User: The target is the Cyclic-phosphate processing Receiver domain-containing protein.

Target sequence: MNYKLFLDDERHPAEDGWVVARSSKEAIEIVTQRGMPQELALDHDLGFKVWGISGFGQSTEYDTSRTFVRWLIDELDAGRLKLPADFKYSVHSQNPVGSRWLLLTMADIVFQFQPV

Starting binder: RRRRRRIFERVERRLVRLYPRLIKDEDDVLTVIYSPDPDGEGYFRLENDDGEEYVIRVARLER

This is the structural model for those sequences.
Amino acid sequence: MNYKLFLDDERHPAEDGWVVARSSKEAIEIVTQRGMPQELALDHDLGFKVWGISGFGQSTEYDTSRTFVRWLIDELDAGRLKLPADFKYSVHSQNPVGSRWLLLTMADIVFQFQPV
Amino acid sequence: RRRRRRIFERVERRLVRLYPRLIKDEDDVLTVIYSPDPDGEGYFRLENDDGEEYVIRVARLER
């Protein structure tokens, strides 16, 4: 029932028991199906994603957890998603601008939506 | 409504100030929980993986 979500394109969580998402898209899919995790661990930079067939029609798009976090805001605002009691998040990005953005944006989210 | 935004702006400024003290190393992890109280204020608890902990009290309520 409760689960922990680790969003990172390369690293593995230090402990067992985390569901791992390797892209913002995967994180959105998991949360859409399972609801909000009890604990959310976020990297900021999720790397370039390659679309299409190798050699032709190939494109790259830089992926970040900002896409996931903005989606969370929309779902919480609409009431389609709710934070669990005692929800916890962590930031483990090596990008200081990204880390700061995640810290502050998620702080605003929990301040707005965390149930008593 | 305007009171709550002003309160969060204070929290935000403290977070900005605390960030470089809590994340000293590229591998550091910062963990955050917000514990609201029934008045809708409460506190933020922040911890890095070195075990350093800070508490930002959101309310000016006396206890």
């Amino acid at each position: 029932m409760n689960y922990k979500l680790f969003l990172d394109d390369e690293r593995h969580p230090a402990e067992d028991g985390w569901v791992v998402a390797r892209s913002s898209k995967e994180a959105i899919e998991i949360v859409t199906q399972r609801g909000m995790p009890q604990e959310l661990a976020l990297d900021h930079d999720l790397g370039f994603k390659v679309w299409g067939i190798s050699g032709f029609g190939q494109s790259t798009e830089y992926d970040t957890s900002r896409t996931f976090v903005r989606w969370l805001i929309d779902e919480l605002d609409a009431g389609r998603l709710k934070l669990p009691a005692d929800f916890k998040y962590s930031v483990h990005s090596q990008n200081p601008v990204g880390s700061r953005w995640l810290l502050l944006t998620m702080a605003d989210i929990v301040f707005q939506f965390q149930p008593v | 409504r305007r009171r709550r935004r002003r309160i969060f702006e204070r929290v935000e400024r403290r977070l900005v100030r605390l960030y470089p003290r809590l994340i000293k190393d590229e591998d550091d992890v910062l963990t955050v929980i917000y514990s609201p109280d029934p008045d809708g204020e409460g506190y933020f608890r922040l911890e890095n993986d070195d075990g350093e902990e800070y508490v930002i009290r959101v309310a000016r309520l006396e206890r």

Reply: All the structures and binding effects discussed here are inferred by computation, not measured.

User: Gain, loss or no change from V16L/E26P/I33Q in the binder?

Reply: A predicted gain, so this mutant becomes the parent for further swaps. On the binder's first strand, I33 simply rests against target D86, whereas the amide of Q33 hydrogen-bonds to that residue's backbone, and Q33 also meets target K88. In the helix, L16 keeps valine's contact with target L104 but loses R100, and loop residue P26 touches target Q94 as glutamate does. The new hydrogen bond may help, as may a loop stiffened by proline, but their effects cannot be separated.

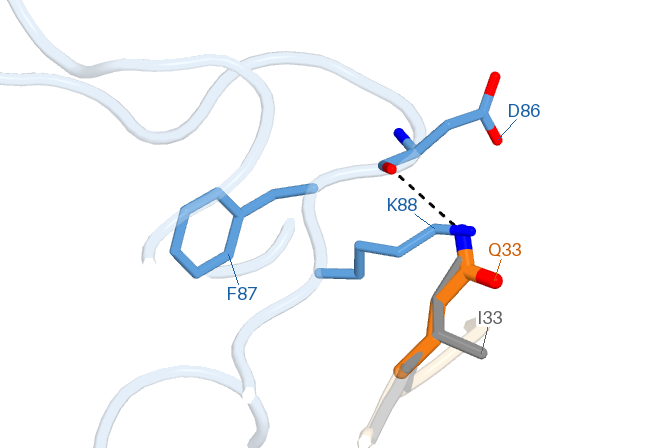
I33Q beside target D86, F87 and K88, with the old side chain gray, the new one orange and target residues blue. Throughout, dashed lines are the polar contacts of just the one model drawn; some don't hold up in repeat predictions, and the text doesn't count them.

User: Would the binder bind better or worse after R4F/L16V/V58Q?

Reply: Far worse, apparently: no reliable complex is predicted, and the parent stays. There, helix residue R4 forms a salt bridge with target D108 and lies against F111 and Q112. Binder V58, in a loop, also touches target F111. Phenylalanine cannot make that salt bridge, and glutamine brings a polar group to an aromatic ring, so either could hurt. L16V merely restores the starting residue.

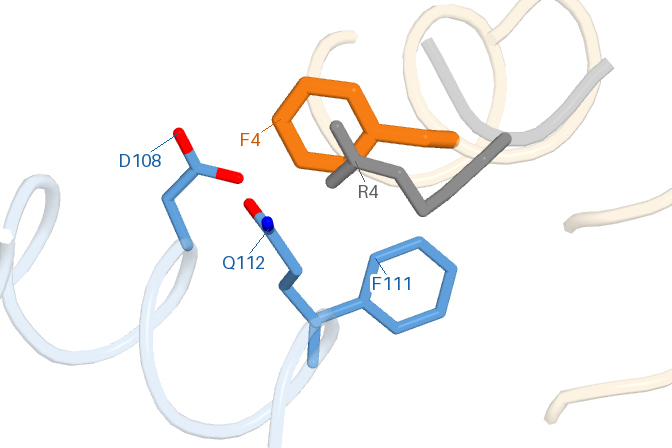
R4F laid onto the parent's pose, with target D108, F111 and Q112.

User: Could you help me understand how V29I/L30Y/Y34F affects recognition of the target?

Reply: Predicted recognition looks essentially the same, so the parent is kept. All three swaps lie on the first strand. I29 meets target H92 as valine does. Y30 loses leucine's backbone hydrogen bond with target V91 and its contact with L103, while F34 holds target V110 and F111 but gives up Q114. Elsewhere, binder D27 loses its bond to target Q94, and binder Y19 gains bonds to the target backbone at P96 and R100, perhaps offsetting the losses.

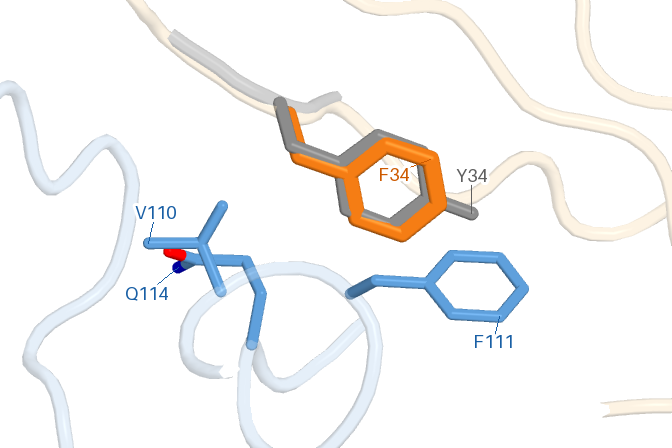
Y34F with target V110, F111 and Q114.

User: Is V29T/S35R a gain, a loss or no change?

Reply: No change is predicted, and neither strand swap is kept. Threonine, shaped much like valine, preserves the contact with target H92. S35 has no lasting target contact, while R35 forms a salt bridge with target D86. That brings no evident benefit, possibly because water competes for both charges.

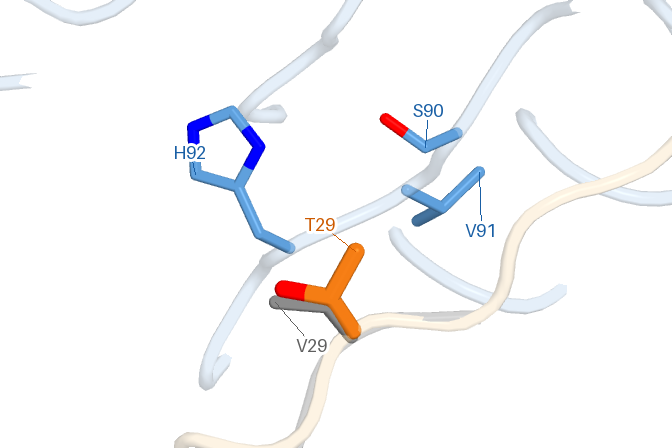
V29T with target S90, V91 and H92.

User: Would binding be better or worse with E12A/L15M?

Reply: Better, by prediction, and this mutant is the new parent. Both swaps are in the helix. L15 touches target L103 and L104, and the longer, flexible M15 also reaches A107. E12 lies against target L104, which the small A12 only grazes. Methionine may fit this nonpolar patch more fully, and removing a charge beside it may also help, but neither swap is tested alone.

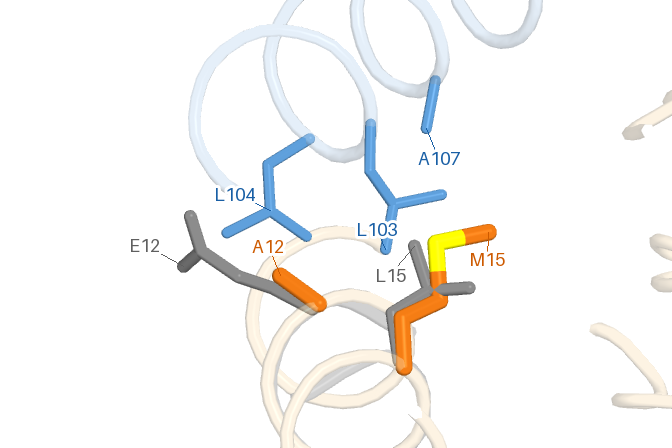
E12A/L15M with target L103, L104 and A107.

User: What does L16I/Q33F/P36I do to recognition?

Reply: Recognition is predicted to suffer badly, with no dependable bound arrangement, so the parent stands. Its L16 contacts target R100 and L104, its Q33 bonds to the backbone of target D86, and its loop residue P36 sits against target Q114 and V116. Phenylalanine cannot supply that bond, while isoleucine suits a helix less well than leucine and lacks proline's rigidity. Any of these could contribute.

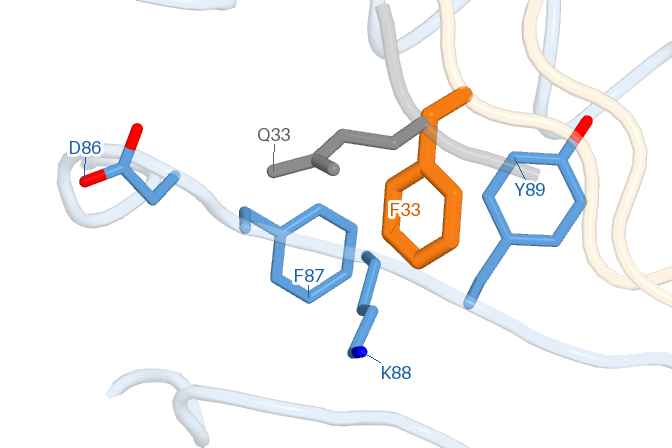
Q33F placed on the parent's pose, near target D86, F87, K88 and Y89.

User: Gain, loss or no change from L30D/V32I/F44Y?

Reply: A large predicted loss, with no credible placement of the binder, so the swaps are dropped. In the parent, L30 and V32 pair backbone to backbone with target V91 and Y89, and L30 also touches target L103. F44, on the binder's second strand, meets target A107, V110 and F111. Aspartate's charge and tyrosine's hydroxyl may be costly in these nonpolar surroundings, and isoleucine adds bulk beside target Y89.

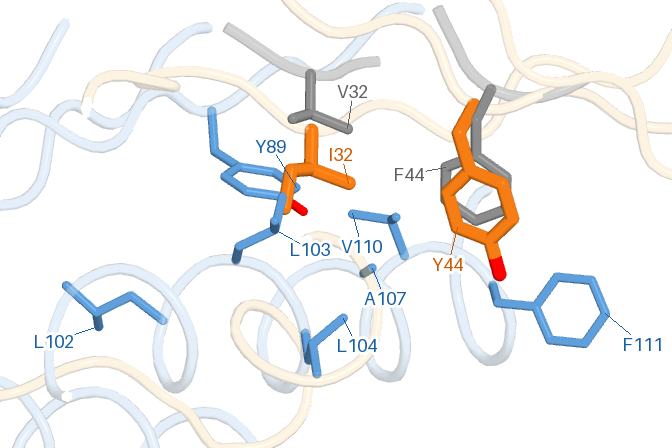
V32I/F44Y overlaid on the parent's pose, with target residues including Y89, L103, A107 and F111.

User: Would the binder hold better or worse after E41T/Y43V?

Reply: Neither; binding is expected to be similar, and the parent remains. Position 41 is in a loop and 43 on the second strand, and neither steadily contacts the target before or after, which probably explains the tolerance.

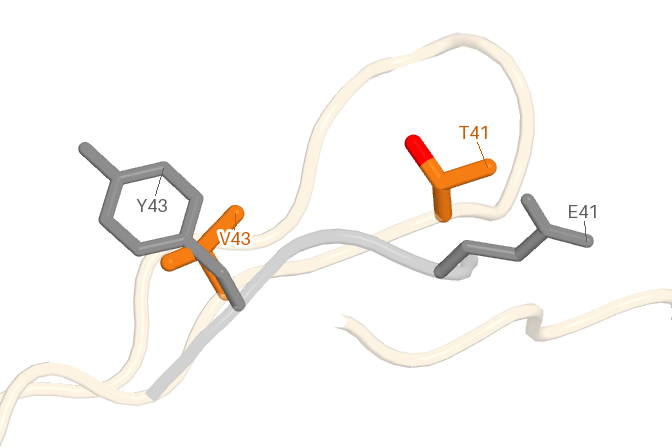
E41T/Y43V, with no target residue near enough to draw.

User: I wonder how D37Q/F44L affects recognition.

Reply: It suffers in the prediction, so the mutant is set aside. F44 spans target A107, V110 and F111, but L44 only brushes V110. Binder R4 also loses the hydrogen bond it makes in this parent to the backbone of target F111. Loop position 37 skims target V116 either way, so losing the broad aromatic ring is the likelier cause, though it is not isolated.

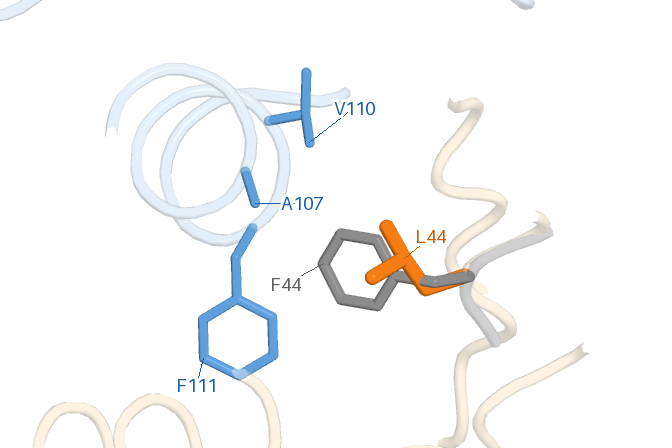
F44L with target A107, V110 and F111.

User: Does P36E/F44Y bring a gain, a loss or no change?

Reply: A predicted loss, leaving the parent in place. Y44 hydrogen-bonds to the backbone of target A107 but gives up phenylalanine's contacts with V110 and F111. Where P36 rests on target Q114 and V116, E36 hardly reaches V116, and binder P38 loses that residue too. The new bond seems not to repay the nonpolar contact lost across both sites.

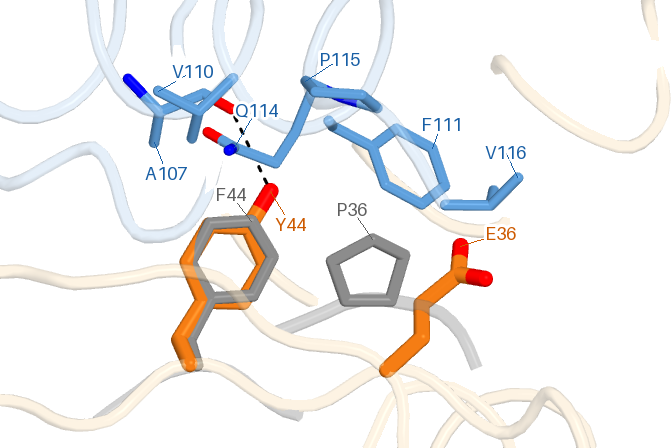
P36E/F44Y with target A107, V110, F111 and Q114 through V116.

User: Better or worse binding after I7L/Y34M?

Reply: Far worse is the prediction, with no trustworthy complex, and neither swap is kept. In the parent, helix residue I7 touches target F111, and Y34 covers target V110, F111 and Q114. Both replacements are hydrophobic, which suggests that this patch needs a particular shape as well as nonpolar character.

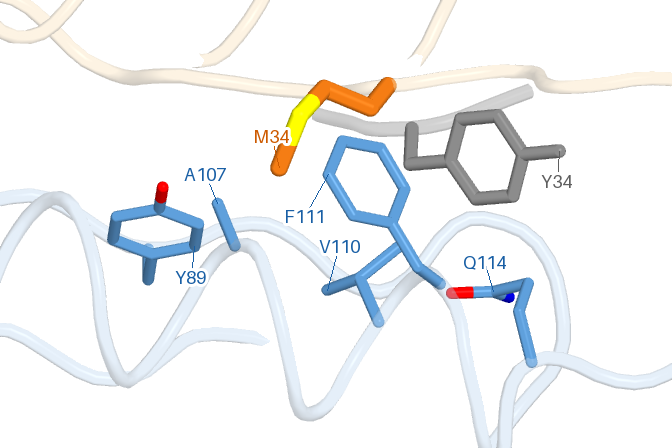
Y34M with target Y89, A107, V110, F111 and Q114.

User: How does M15E/Y19L/D37E change the binder's recognition of the target?

Reply: Modelled recognition suffers greatly, so the parent stays. The binder shifts position. M15 lies against target L103, L104 and A107, but E15 finds no stable contact, plausibly because a charge suits that patch poorly. Helix residue Y19 bonds to target S99 and touches R100, whereas L19 only grazes A107. E37 loses a faint contact with target V116, and binder R4 comes away from target F111.

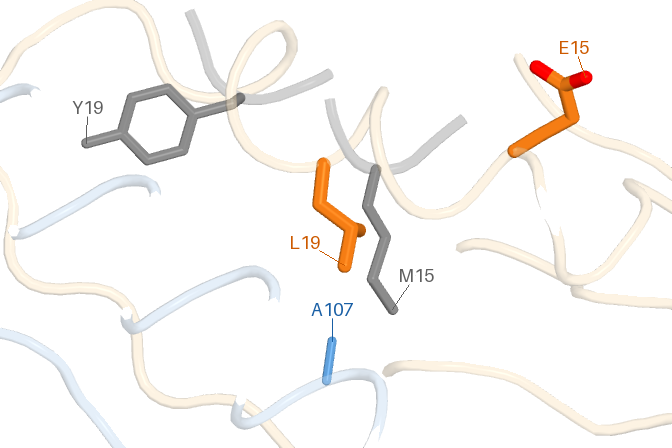
M15E/Y19L near target A107, with the parent laid onto the new pose.

User: Gain, loss or no change with V29T/Q33K/P38W?

Reply: A large computed loss, with no convincing binding mode, so the mutant is discarded. V29T, beside target H92, is tolerated in V29T/S35R, which points toward the other swaps. K33 would put a positive charge near target K88 and might lose glutamine's bond to target D86. W38 replaces a compact loop proline that touches target V116 with a much bulkier residue.

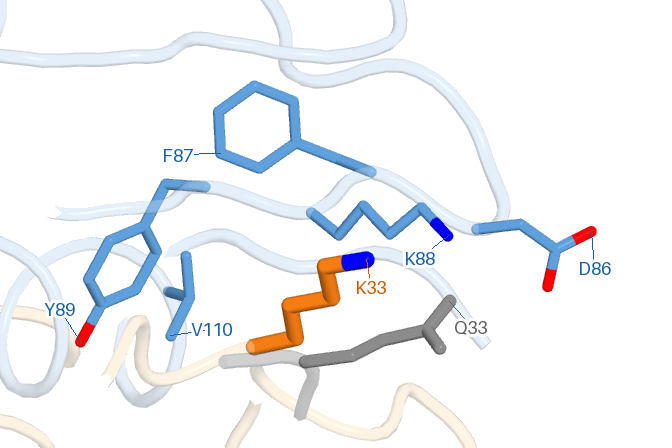
Q33K set on the parent's pose, with target D86 through Y89 and V110.

User: After P26E/Q33L, would the binder bind more tightly or more weakly?

Reply: Much more weakly, it seems, as the prediction cannot place the binder reliably; the parent is retained. Leucine's side chain cannot make the bond from Q33 to target D86, and E26 removes the proline beside target Q94. Yet the starting binder forms a modelled complex with E26 and a nonpolar I33, so the contacts do not explain the size of this drop.

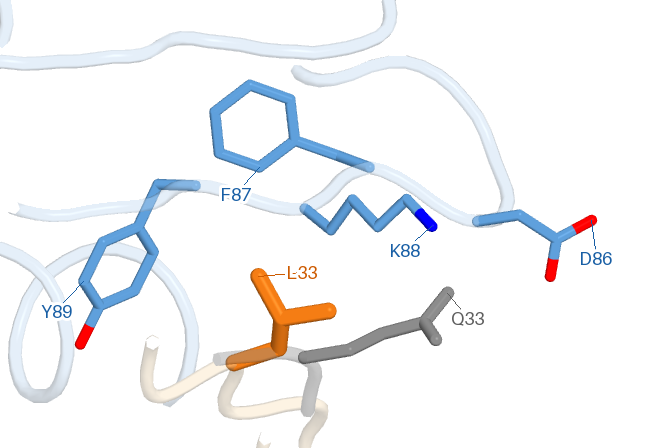
Q33L superimposed on the parent's pose, with target D86, F87, K88 and Y89.

User: Can you explain the effect of F8Y/L16M/L30A on recognition?

Reply: Predicted recognition falls sharply, and the swaps are not kept. Helix residue F8 lies across target A107, D108 and F111, while Y8 has no steady contact, perhaps because its hydroxyl is hard to accommodate. M16 meets target A107 instead of R100 and L104, and binder R4 and Y19 lose their hydrogen bonds to the target. A30 loses target L103 and the backbone bond with V91, but the earlier Y30 mutant tolerates those losses, so they may not be decisive.

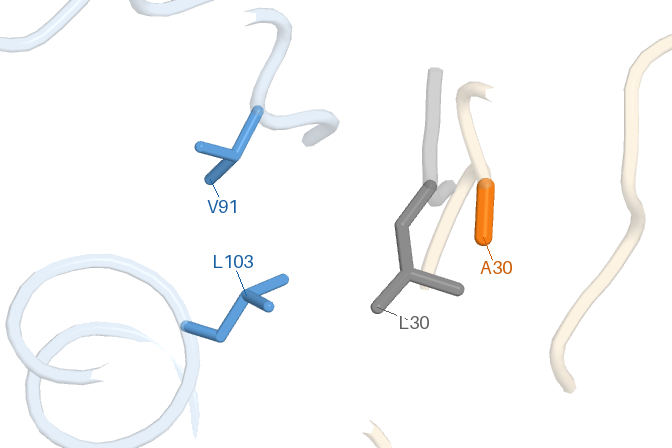
L30A with target V91 and L103.

User: Is it gain, loss or no change for F8N/M15K/D27E?

Reply: A large loss is predicted, so the parent carries on. The binder shifts, and none of the new residues keeps a firm contact. F8 and M15 normally cover the target helix from L103 to F111, where a small amide and a charged lysine are probably poor substitutes. In the binder's loop, E27 keeps the charge of D27 but not its hydrogen bond to target Q94.

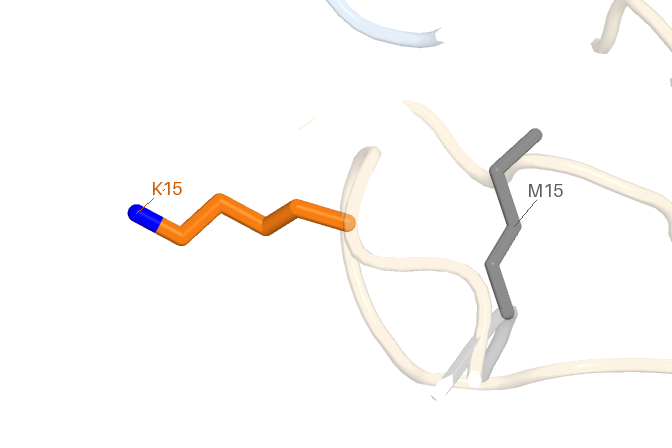
M15K with the parent laid onto the new pose and no target residue close enough to draw.

User: Would the binder bind better or worse after R4K/Y34L/P36A?

Reply: Worse, according to the prediction, so the parent is unchanged. K4 still touches target F111 but lacks arginine's bond to its backbone. L34 retains target V110 while losing F111 and Q114. A36 loses target Q114 and scarcely reaches V116, which binder P38 also leaves. Binder L61 picks up target V116, apparently too little to make up for the smaller side chains.

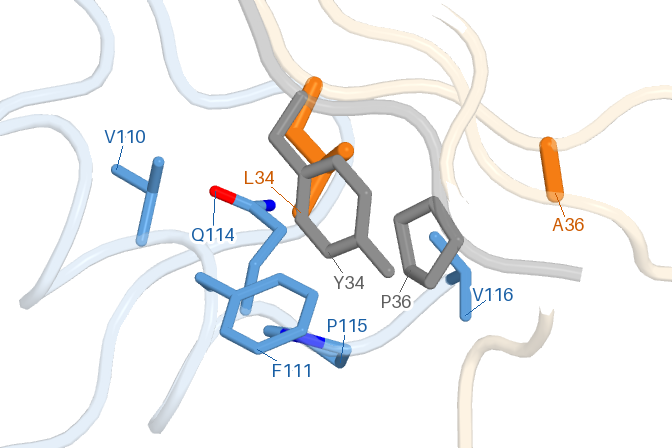
Y34L/P36A with target V110, F111, Q114, P115 and V116.

User: Which design comes out best overall?

Reply: The one carrying E12A/L15M/V16L/E26P/I33Q. It is predicted to bind better than the starting binder, and its interface is modelled with confidence.

Its sequence: RRRRRRIFERVARRMLRLYPRLIKDPDDVLTVQYSPDPDGEGYFRLENDDGEEYVIRVARLER

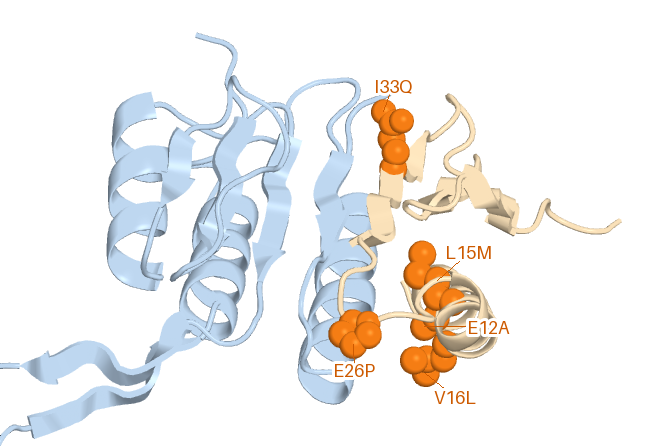
The whole final complex, with the target pale blue, the binder pale orange and side chains that differ from the start as orange spheres.

User: What does this target want from a binder?

Reply: The predictions favor close nonpolar cover of target L103, L104, A107, V110 and F111. The binder supplies it with aromatic rings at F8, Y34 and F44, supported by I7, M15, L16 and V58, with a small alanine at 12. Alongside, binder L30 and V32 pair their backbones with the target strand at V91 and Y89.

Around that core, the favored design has hydrogen-bonding side chains: binder R4 and Q33 reach the target backbone at F111 and D86, and binder Y19 and D27 reach target S99 and Q94. Compact prolines serve in the binder's loops, at 26 beside target Q94 and at 36 and 38 beside target V116.

Because the swaps come in groups, each positional preference is an inference. Still, the predictions argue against charges at binder positions 15 and 30, against replacing the rings at 8, 34 and 44 with nonaromatic side chains, against adding a hydroxyl at 8 or 44, and against giving up Q33 or the loop prolines. Binder positions 29, 35, 41 and 43 appear more forgiving. Overall, the predictions favor adding polar contacts only where the nonpolar fit is preserved.